# Shaping a minibinder against a GNAT family acetyltransferase

The target was a GNAT family acetyltransferase: MNLSPTIKGEKILLRKPIENDLNDFFKCGRNKELTRMYGGDTHDLQPLTMKDARIFIENILSNKLEWCVEYAGRCIGQARLTVSEDDYRARYAVGLFDPSVWGIGLGTEITQLVLQYAFEELQLHRVDLRVLAYNHRAIACYEKCGFVKEGVEREGAYIEDKFETDVMMSILDREYHVLRDNFVRMDVTN

The starting minibinder was: MPERFERSFIYVLFLAQDLARKLRAEGVPADEAVARVLELLSRNGYDFTEDQALRILGLDPDSAQ

Predicted complex (target, then binder):
């Protein structure tokens, strides 16, 4: 097995899905703020179904380095690290589907755990991500973790009848090394 | 076709749902709709099966039981 190791932090556990995660995702449903922050159309929201929730869990289980994010005994989101081995880099993505836990520092801990894994276990040179320019909370979180804005894809996303810009951000191994003593420590198990 | 950097699954799922709704409203044939949903998912970093795309489109084999 090498799909997704379990990574434990202070408040956060990154793990493979379990059956009850289906219920946690379904209960949160689809809401306007979540949909907008991840680039969906908010004008005619369709309800999240149990079928949709099951597809979510199945995908996480089948993918390498993709985790359910557990906090306080429940699944609150998803994190993913997509590795380009020949270039020693990875793409990071994270989404918290439970708005009740936004703004209390969990994104910072999740990101610190994933960066530790990427740079220390996988020995990568670079981790990068993409974020919608209006998602100021996420950008601030990434900057706190050491990500640097390196460019934009001008008006490359069409969302709610507007052309929206993605911000591209990255962190290099030497920059991670400078910051790592301030990170929440990870504990990796297979 | 333009490549987009991978995003969280939550983002990709919502995009796929919105596309599926649009394709159904436009009367797009099922095989074409499946291909377009799979392409959207793939360029956003997720390789889904045809069965999963059918489920997103509401053509779920399990609903036929």
């Amino acid at each position: 097995m090498n799909l997704s190791p379990t990574i434990k932090g202070e408040k956060i556990l990154l793990r493979k899905p379990i059956e009850n995660d289906l219920n946690d995702f379904f209960k949160c449903g689809r809401n306007k703020e979540l949909t907008r922050m991840y680039g969906g159309d908010t004008h005619d929201l369709q309800p999240l179904t149990m079928k949709d929730a099951r597809i979510f869990i199945e995908n996480i289980l089948s993918n390498k380095l993709e985790w359910c994010v557990e906090y306080a005994g429940r699944c609150i989101g998803q994190a993913r690290l997509t590795v380009s081995e020949d270039d020693y880099r990875a793409r990071y993505a994270v989404g918290l589907f439970d708005p009740s836990v936004w703004g209390i520092g969990l994104g910072t801990e999740i990101t610190q755990l994933v960066l530790q894994y990427a740079f220390e276990e996988l020995q990568l040179h670079r981790v990068d991500l993409r974020v919608l320019a209006y998602n100021h909370r996420a950008i601030a979180c990434y900057e706190k973790c050491g990500f640097v804005k390196e460019g934009v894809e001008r008006e490359g996303a069409y969302i709610e009848d507007k052309f929206e810009t993605d911000v591209m951000m990255s962190i290099l191994d030497r920059e991670y090394h400078v910051l790592r003593d301030n990170f929440v420590r990870m504990d990796v198990t297979n | 076709m333009p490549e987009r950097f991978e995003r969280s699954f939550i983002y990709v799922l919502f995009l796929a749902q919105d596309l599926a709704r649009k394709l159904r409203a436009e009367g797009v044939p099922a095989d074409e709709a499946v291909a377009r949903v799979l392409e959207l998912l793939s360029r956003n970093g997720y390789d889904f099966t045809e069965d999963q795309a059918l489920r997103i489109l509401g053509l779920d084999p399990d609903s036929a039981q």

Every structure and binding outcome described here was predicted by computation rather than measured.

## Step 1

The binder received glutamate in place of both Asp18, in helix 1, and Asp60, in a loop. The starting design had no reliable placement on the target, so neither aspartate had assignable contacts.

The variant was predicted to behave as a poorer binder, and the starting design remained the parent, the basis for the next step. Lengthening the two acidic side chains left the placement uncertain, with no contacts to explain the decline.

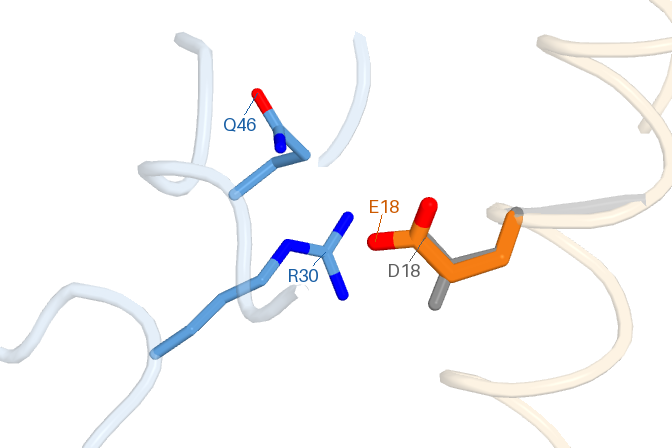
Glutamate (orange) in place of Asp18 (gray) is shown with target Arg30 and Gln46 (blue), the old binder laid onto the new pose. Each close-up shows one of several predicted models, with close polar atoms joined by dashes; the text goes by what most predictions agree on, which may be fewer bonds.

## Step 2

Methionine went in place of Phe5 and aspartate in place of Ser8, both in the binder's N-terminal loop and neither with established contacts.

The computed binding call was a loss, and the parent was retained. This variant also lacked a dependable pose, leaving the cause unclear.

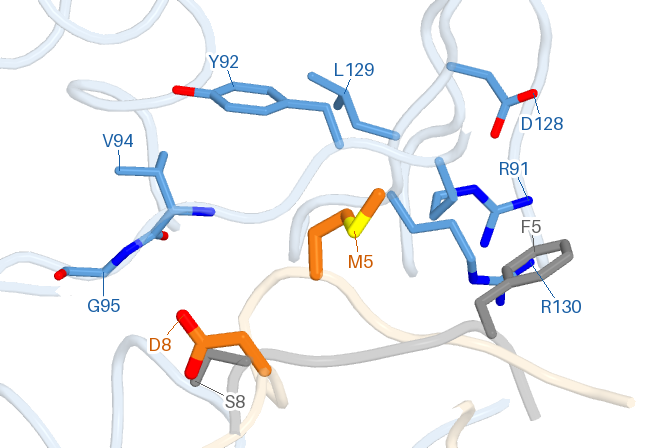
Methionine in place of Phe5 and aspartate in place of Ser8 appear with target Arg91, Val94 and Arg130, the old binder laid onto the new pose.

## Step 3

Helix 1 received leucine in place of Ile10 and arginine in place of Leu15. Neither old residue had identifiable partners.

In predicted binding, these replacements made the design far superior, and it became the parent. It now adopted a well-defined pose, with Leu10 against target Tyr38, Gly95 and Phe97, and Arg15 against target Gly39. Leucine branches farther from the backbone than isoleucine and may have fitted this aromatic pocket better, while arginine may have suited a more exposed position. Their contributions could not be separated.

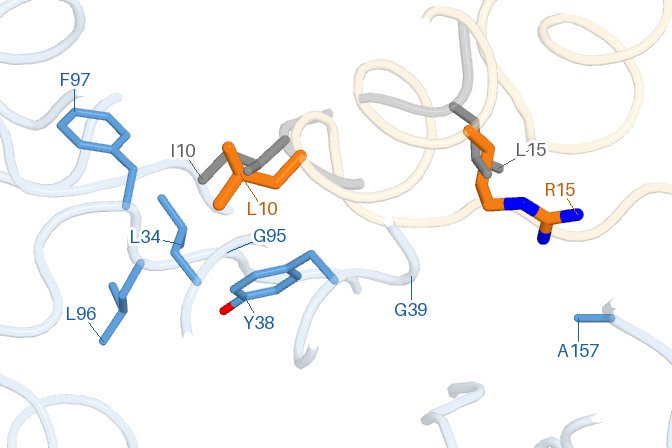
Leucine in place of Ile10 and arginine in place of Leu15 appear with target Tyr38, Gly39, Gly95 and Phe97.

## Step 4

The binder's loops received tyrosine in place of Phe5 and phenylalanine in place of Tyr46. Phe5 had touched target Arg91, Asp128, Leu129 and Arg130. Tyr46 had rested against target Asn59, Glu66 and Arg80, hydrogen bonding to Glu66 and Gln78.

The complex was expected to form less readily, so the parent stayed. Tyr5 kept only target Arg130, while Phe46 kept target Asn59 and Arg80 but lost both hydrogen bonds. Removing a hydroxyl from this polar patch was a plausible cost, as was the reduced packing at position 5.

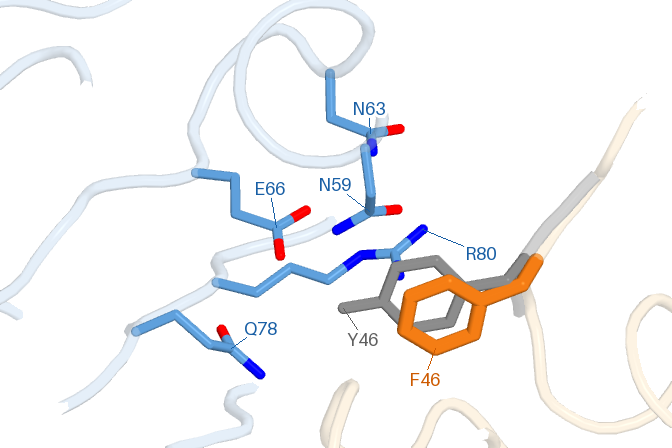
Phenylalanine in place of Tyr46 appears with target Asn59, Glu66, Gln78 and Arg80.

## Step 5

This step put aspartate in place of Phe5, tryptophan in place of Arg7 and phenylalanine in place of Leu10. In the loop, Phe5 and Arg7 had both touched target Arg130, and Arg7 had formed a salt bridge with target Asp166. Leu10 had occupied the aromatic pocket.

The variant was modelled as a severely compromised binder and discarded. Asp5 paired with target Arg130 but approached the negative Glu153. Trp7 spread over target Val131 and Leu132 while giving up the salt bridge, and Phe10 exchanged target Gly95 for Phe25. The added packing perhaps failed to offset altered charge pairing and a poorer pocket fit.

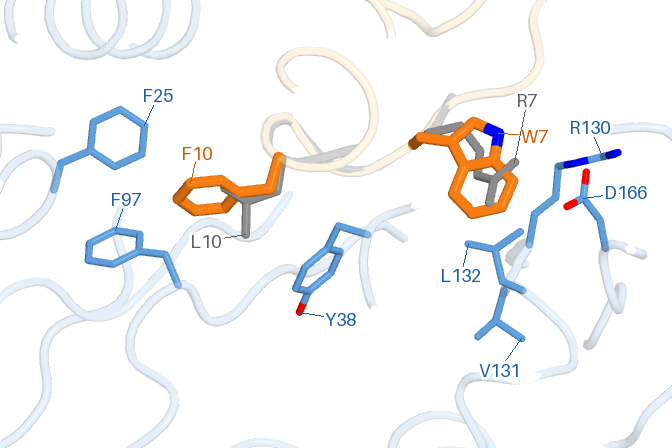
Phenylalanine in place of Leu10 and tryptophan in place of Arg7 appear with target Tyr38, Phe97, Arg130 and Asp166.

## Step 6

The loops received aspartate in place of Phe5, glutamine in place of Ser8 and aspartate in place of Tyr46. Phe5 had lain against target Arg91 and Arg130, Ser8 had grazed the surface around target Ala93, and Tyr46 had bonded to target Glu66 and Gln78.

The predicted binding call was a large loss, leaving the parent unchanged. Gln8 gained packing against target Tyr38, Ala93 and Val94. However, Asp5 made only a backbone hydrogen bond to target Arg91, and Asp46 only a salt bridge to target Arg80. Losing the contacts of two aromatic residues probably outweighed these additions.

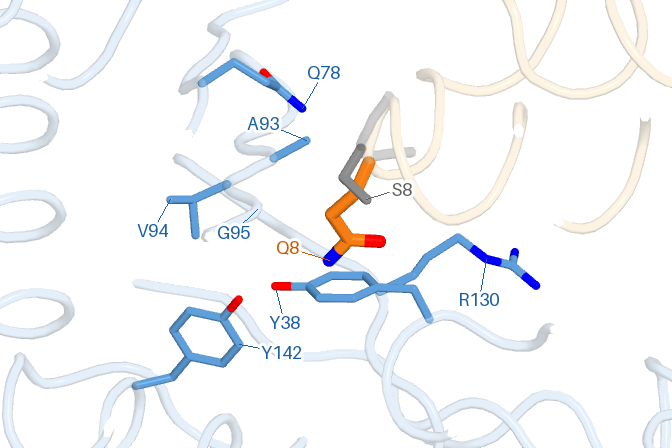
Glutamine in place of Ser8 appears with target Tyr38, Ala93 and Val94.

## Step 7

Tyrosine went in place of Phe5, threonine in place of Leu10 and valine in place of Leu13. Phe5 had covered the target strands carrying Arg91 and Arg130. Along helix 1, Leu10 had sat in the aromatic pocket and Leu13 against target Asp52.

These replacements made the binder far inferior in predicted affinity, and none was kept. No reliable pose remained. Threonine and valine are smaller than leucine and less favorable in helices, so both packing and helix stability may have suffered.

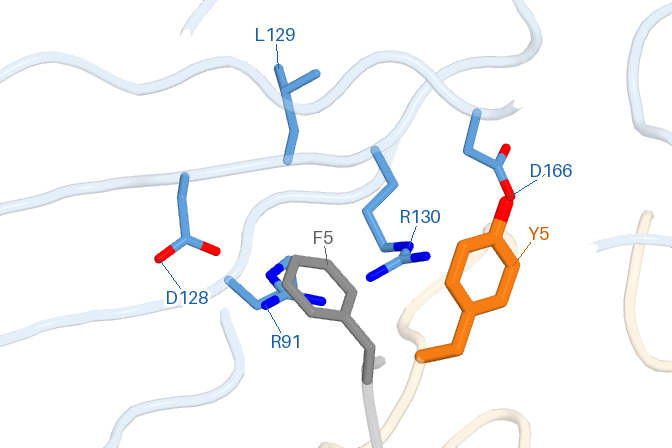
Tyrosine in place of Phe5 appears with target Arg91, Asp128, Leu129 and Arg130.

## Step 8

The binder received lysine in place of Phe5, alanine in place of Phe9 and tryptophan in place of Phe48. Phe5 had lain across the strands around target Arg130. Phe9, in helix 1, had touched target Phe25, Ile55, Phe56 and Gln78, and the loop residue Phe48 had met target Ile55 and Asn59.

The complex was predicted to form more readily, and all three replacements entered the parent. Lys5 formed a salt bridge with target Glu153, despite lying near the positive Arg130. Ala9 retained target Phe56 and a backbone hydrogen bond to Gln78, while Trp48 retained target Ile55. Leu10 now also reached target Phe25 and Phe56, suggesting that a smaller neighbor let the helix settle better, although no replacement was tested alone.

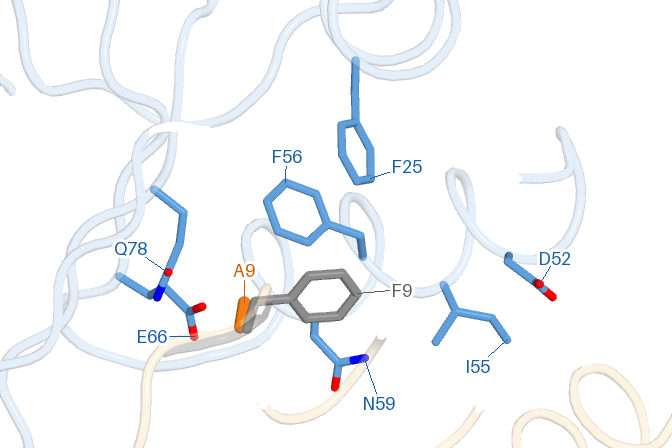
Alanine in place of Phe9 appears with target Phe25, Ile55, Phe56 and Gln78.

## Step 9

Helix 1 received serine in place of Ala9, glutamate in place of Tyr11 and lysine in place of Arg15. Ala9 had touched target Phe56 and Gln78, and Tyr11 target Tyr38, Gly39 and Leu132. Arg15 had hydrogen bonded to the target backbone at Gly39 and Tyr158.

The variant behaved as a weaker binder in the predictions and was dropped. Ser9 added a hydrogen bond to target Glu66, but binder Tyr46 lost its own. Glu11 kept only target Tyr38, and Lys15 made neither backbone bond. The aromatic ring and arginine's branched hydrogen-bonding group may both have been missed.

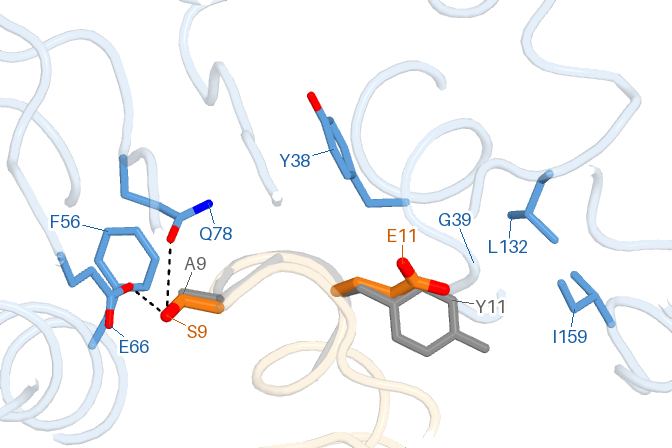
Serine in place of Ala9 and glutamate in place of Tyr11 appear with target Tyr38, Glu66, Gln78 and Leu132.

## Step 10

Helix 3 received tyrosine in place of Gln52 and phenylalanine in place of Ile56. Both old residues had touched target Ile55. Gln52 had also hydrogen bonded to target Glu58, and Ile56 had met target Asp52.

The computed binding call was a loss, so the parent stood. The rings found no new partners, and the bond to target Glu58 disappeared, as did that between binder Tyr46 and target Glu66. Extra bulk apparently cost polar contacts with little in return.

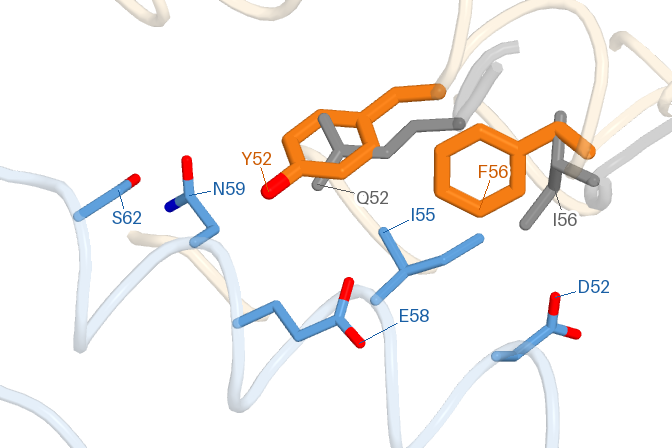
Tyrosine in place of Gln52 and phenylalanine in place of Ile56 appear with target Asp52, Ile55 and Glu58.

## Step 11

The N-terminal loop received glutamine in place of Glu3 and serine in place of Glu6. Both glutamates had formed salt bridges with target Arg91, and Glu6 had also touched target Thr82.

Predicted binding was about on par with that of the parent, which was retained. Gln3 had no lasting contact, while Ser6 still leaned on target Arg91. The salt bridges seemed dispensable, perhaps because water competed for these charges or because a new backbone hydrogen bond from binder Lys5 to target Arg91 compensated.

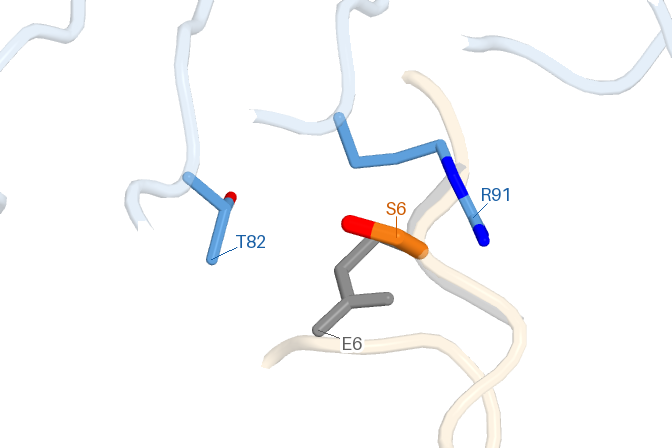
Serine in place of Glu6 appears with target Thr82 and Arg91.

## Step 12

Tryptophan went in place of Ala9 and arginine in place of Tyr46. Ala9 had sat against target Phe56 and Gln78, beside the polar patch where Tyr46 met target Glu66 and Arg80.

The complex was expected to form much less readily, and the variant was set aside. Trp9 additionally reached target Phe25, Ile55 and Asn59, but helix 3 lost some packing. Arg46 paired with target Glu66 while approaching the positive Arg80. Crowding and charge repulsion could have outweighed the new contacts.

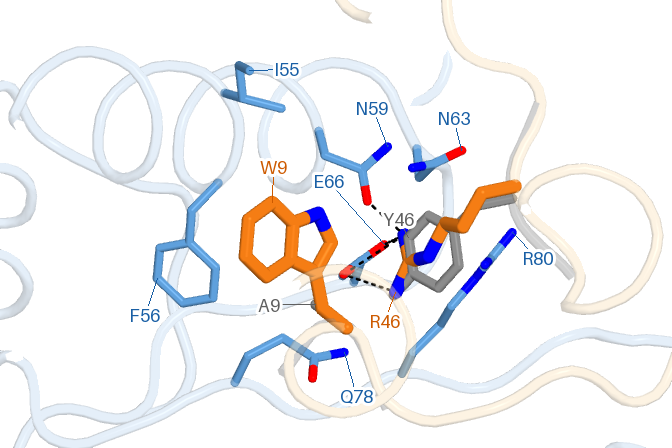
Tryptophan in place of Ala9 and arginine in place of Tyr46 appear with target Phe56, Asn59, Glu66 and Arg80.

## Step 13

Helix 1 received tyrosine in place of Leu10 and leucine in place of Asp18. Leu10 had nestled among target Phe25, Tyr38, Phe56 and Gly95 through Phe97. Asp18 had paired with target Arg30 and bonded to the backbone of target Asp41.

The variant was predicted to be a far weaker binder and was not kept. Its placement became uncertain, so no new contacts could be assigned. A larger, polar ring in a hydrophobic pocket and the removal of a salt bridge were both plausible causes.

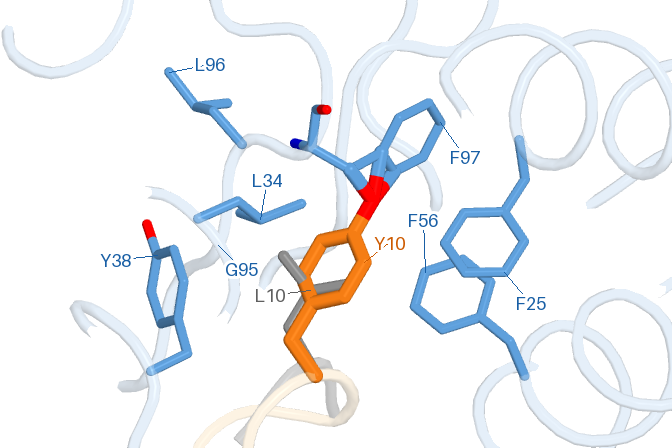
Tyrosine in place of Leu10 appears with target Phe25, Tyr38, Phe56 and Phe97.

## Step 14

Proline went in place of Ser8 and threonine in place of Leu41. Ser8, just before helix 1, had only brushed target Tyr38, Gln78 and Ala93 through Gly95. Leu41, in helix 2, had made no persistent target contact.

The predicted binding call was a gain, and both replacements joined the parent. Pro8 pressed against target Tyr38, Ala93 and Val94, while Thr41 stayed off the interface. Glutamine had reached the same residues in step 6, amid other changes. Proline may have supplied both packing and a firmer start to the helix, though an indirect contribution from Thr41 remained possible.

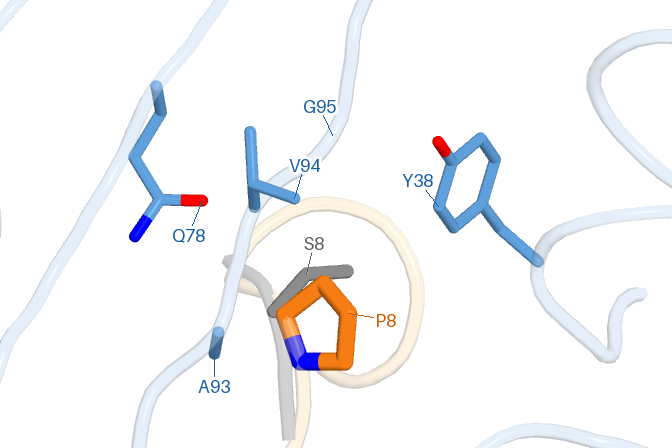
Proline in place of Ser8 appears with target Tyr38, Ala93 and Val94.

## Step 15

Helix 1 received phenylalanine in place of Leu10 and isoleucine in place of Phe14. Leu10 had filled the aromatic pocket, and Phe14 had spanned target Arg30, Leu34, Thr35 and Tyr38.

In modelled binding, the variant was far inferior to the parent, which stayed. Phe10 gained target Leu34 but lost Phe56 and Gly95, and Ile14 reached only target Thr35. The pocket seemed to prefer leucine's shape, and the neighboring surface a broad ring.

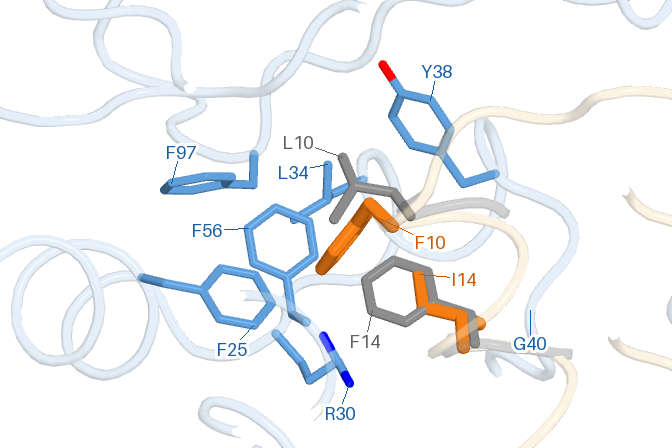
Phenylalanine in place of Leu10 and isoleucine in place of Phe14 appear with target Arg30, Leu34, Tyr38 and Phe56.

## Step 16

Aspartate went in place of Leu13 and glutamine in place of Tyr46. Leu13 had touched target Phe25, Asp52 and Phe56, while Tyr46 had bonded to target Glu66 and Gln78.

The complex was predicted to form less readily, and neither replacement was kept. Asp13 retained only target Phe56, and the new glutamine merely skimmed target Asn59 and Arg80. Binder Gln17 also lost hydrogen bonds to target Pro47 and Asp52. A carboxylate probably suited this hydrophobic and acidic surface poorly, and glutamine lacked tyrosine's reach.

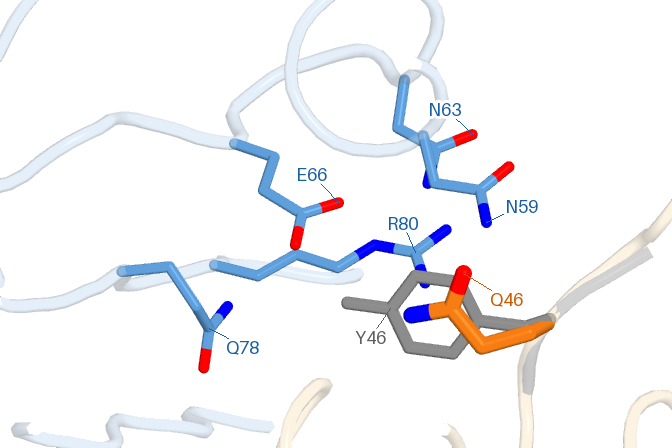
Glutamine in place of Tyr46 appears with target Asn59, Glu66, Gln78 and Arg80.

## Step 17

The binder received tyrosine in place of Lys5, phenylalanine in place of Pro8 and tryptophan in place of Tyr11. Lys5 had engaged target Arg91, Arg130 and Glu153. Pro8 had rested on target Tyr38, Ala93 and Val94, and Tyr11 on target Tyr38, Gly39 and Leu132.

The variant was modelled as a greatly compromised binder and discarded. Tyr5 had no stable partner, Phe8 shifted to target Gln78 and Gly95, and Trp11 kept only target Tyr38. Ala9 also lost its backbone bond to target Gln78, suggesting that the combined bulk displaced the start of helix 1.

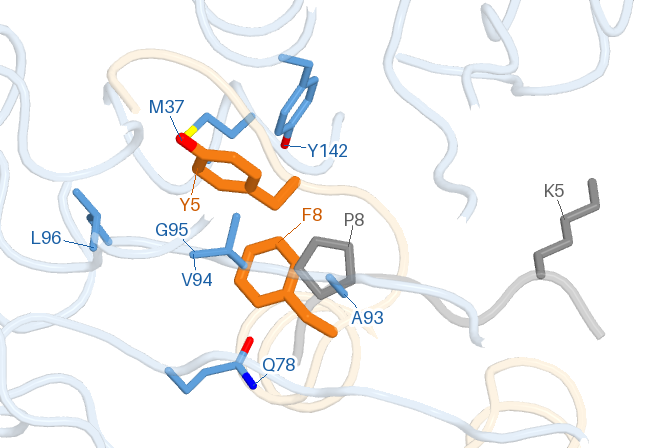
Phenylalanine in place of Pro8 and tyrosine in place of Lys5 appear with target Gln78, Ala93, Val94 and Gly95.

## What the predictions favored

The best design came from step 14, with a confidently modelled interface and far better predicted binding than the start. It carried the replacements Lys5, Pro8, Ala9, Leu10, Arg15, Thr41 and Trp48.

Its sequence was: MPERKERPALYVLFRAQDLARKLRAEGVPADEAVARVLELTSRNGYDWTEDQALRILGLDPDSAQ

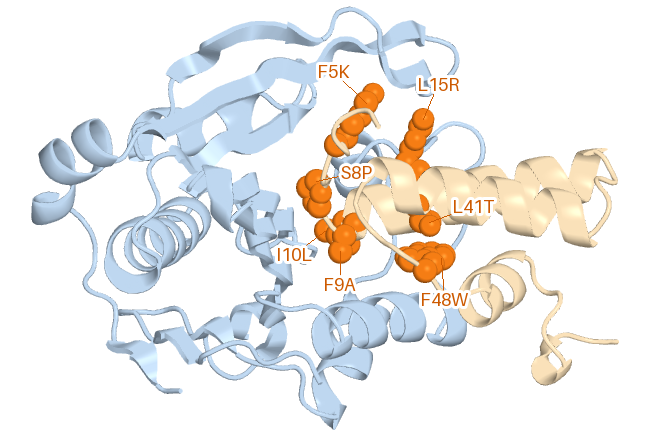
The final complex is shown with the target in pale blue, the binder in pale orange and the side chains that differ from the start as orange spheres.

Because replacements came in groups, preferences at single positions remained inferences. The predictions favored an interface centered on helix 1, with a compact proline at binder position 8, a small alanine at 9 and leucine at 10 in the pocket of target Phe25, Tyr38, Phe56 and Phe97. Tyrosine at 11, leucine at 13 and phenylalanine at 14 extended that packing.

Around this core, they favored polar groups with matching partners: binder Lys5 with target Glu153, Arg7 with target Asp166, Arg15 with the target backbone, Asp18 with target Arg30, and Tyr46 with target Glu66 and Gln78. The salt bridges to target Arg91 appeared optional.

They disfavored designs with aromatic or beta-branched residues at binder position 10, large rings at 8, 9, 52 or 56, acids at 5, 11 or 13, or any tested substitute for Tyr46. Compact side chains that let helix 1 sit snugly generally served predicted binding better than larger ones that touched more of the target.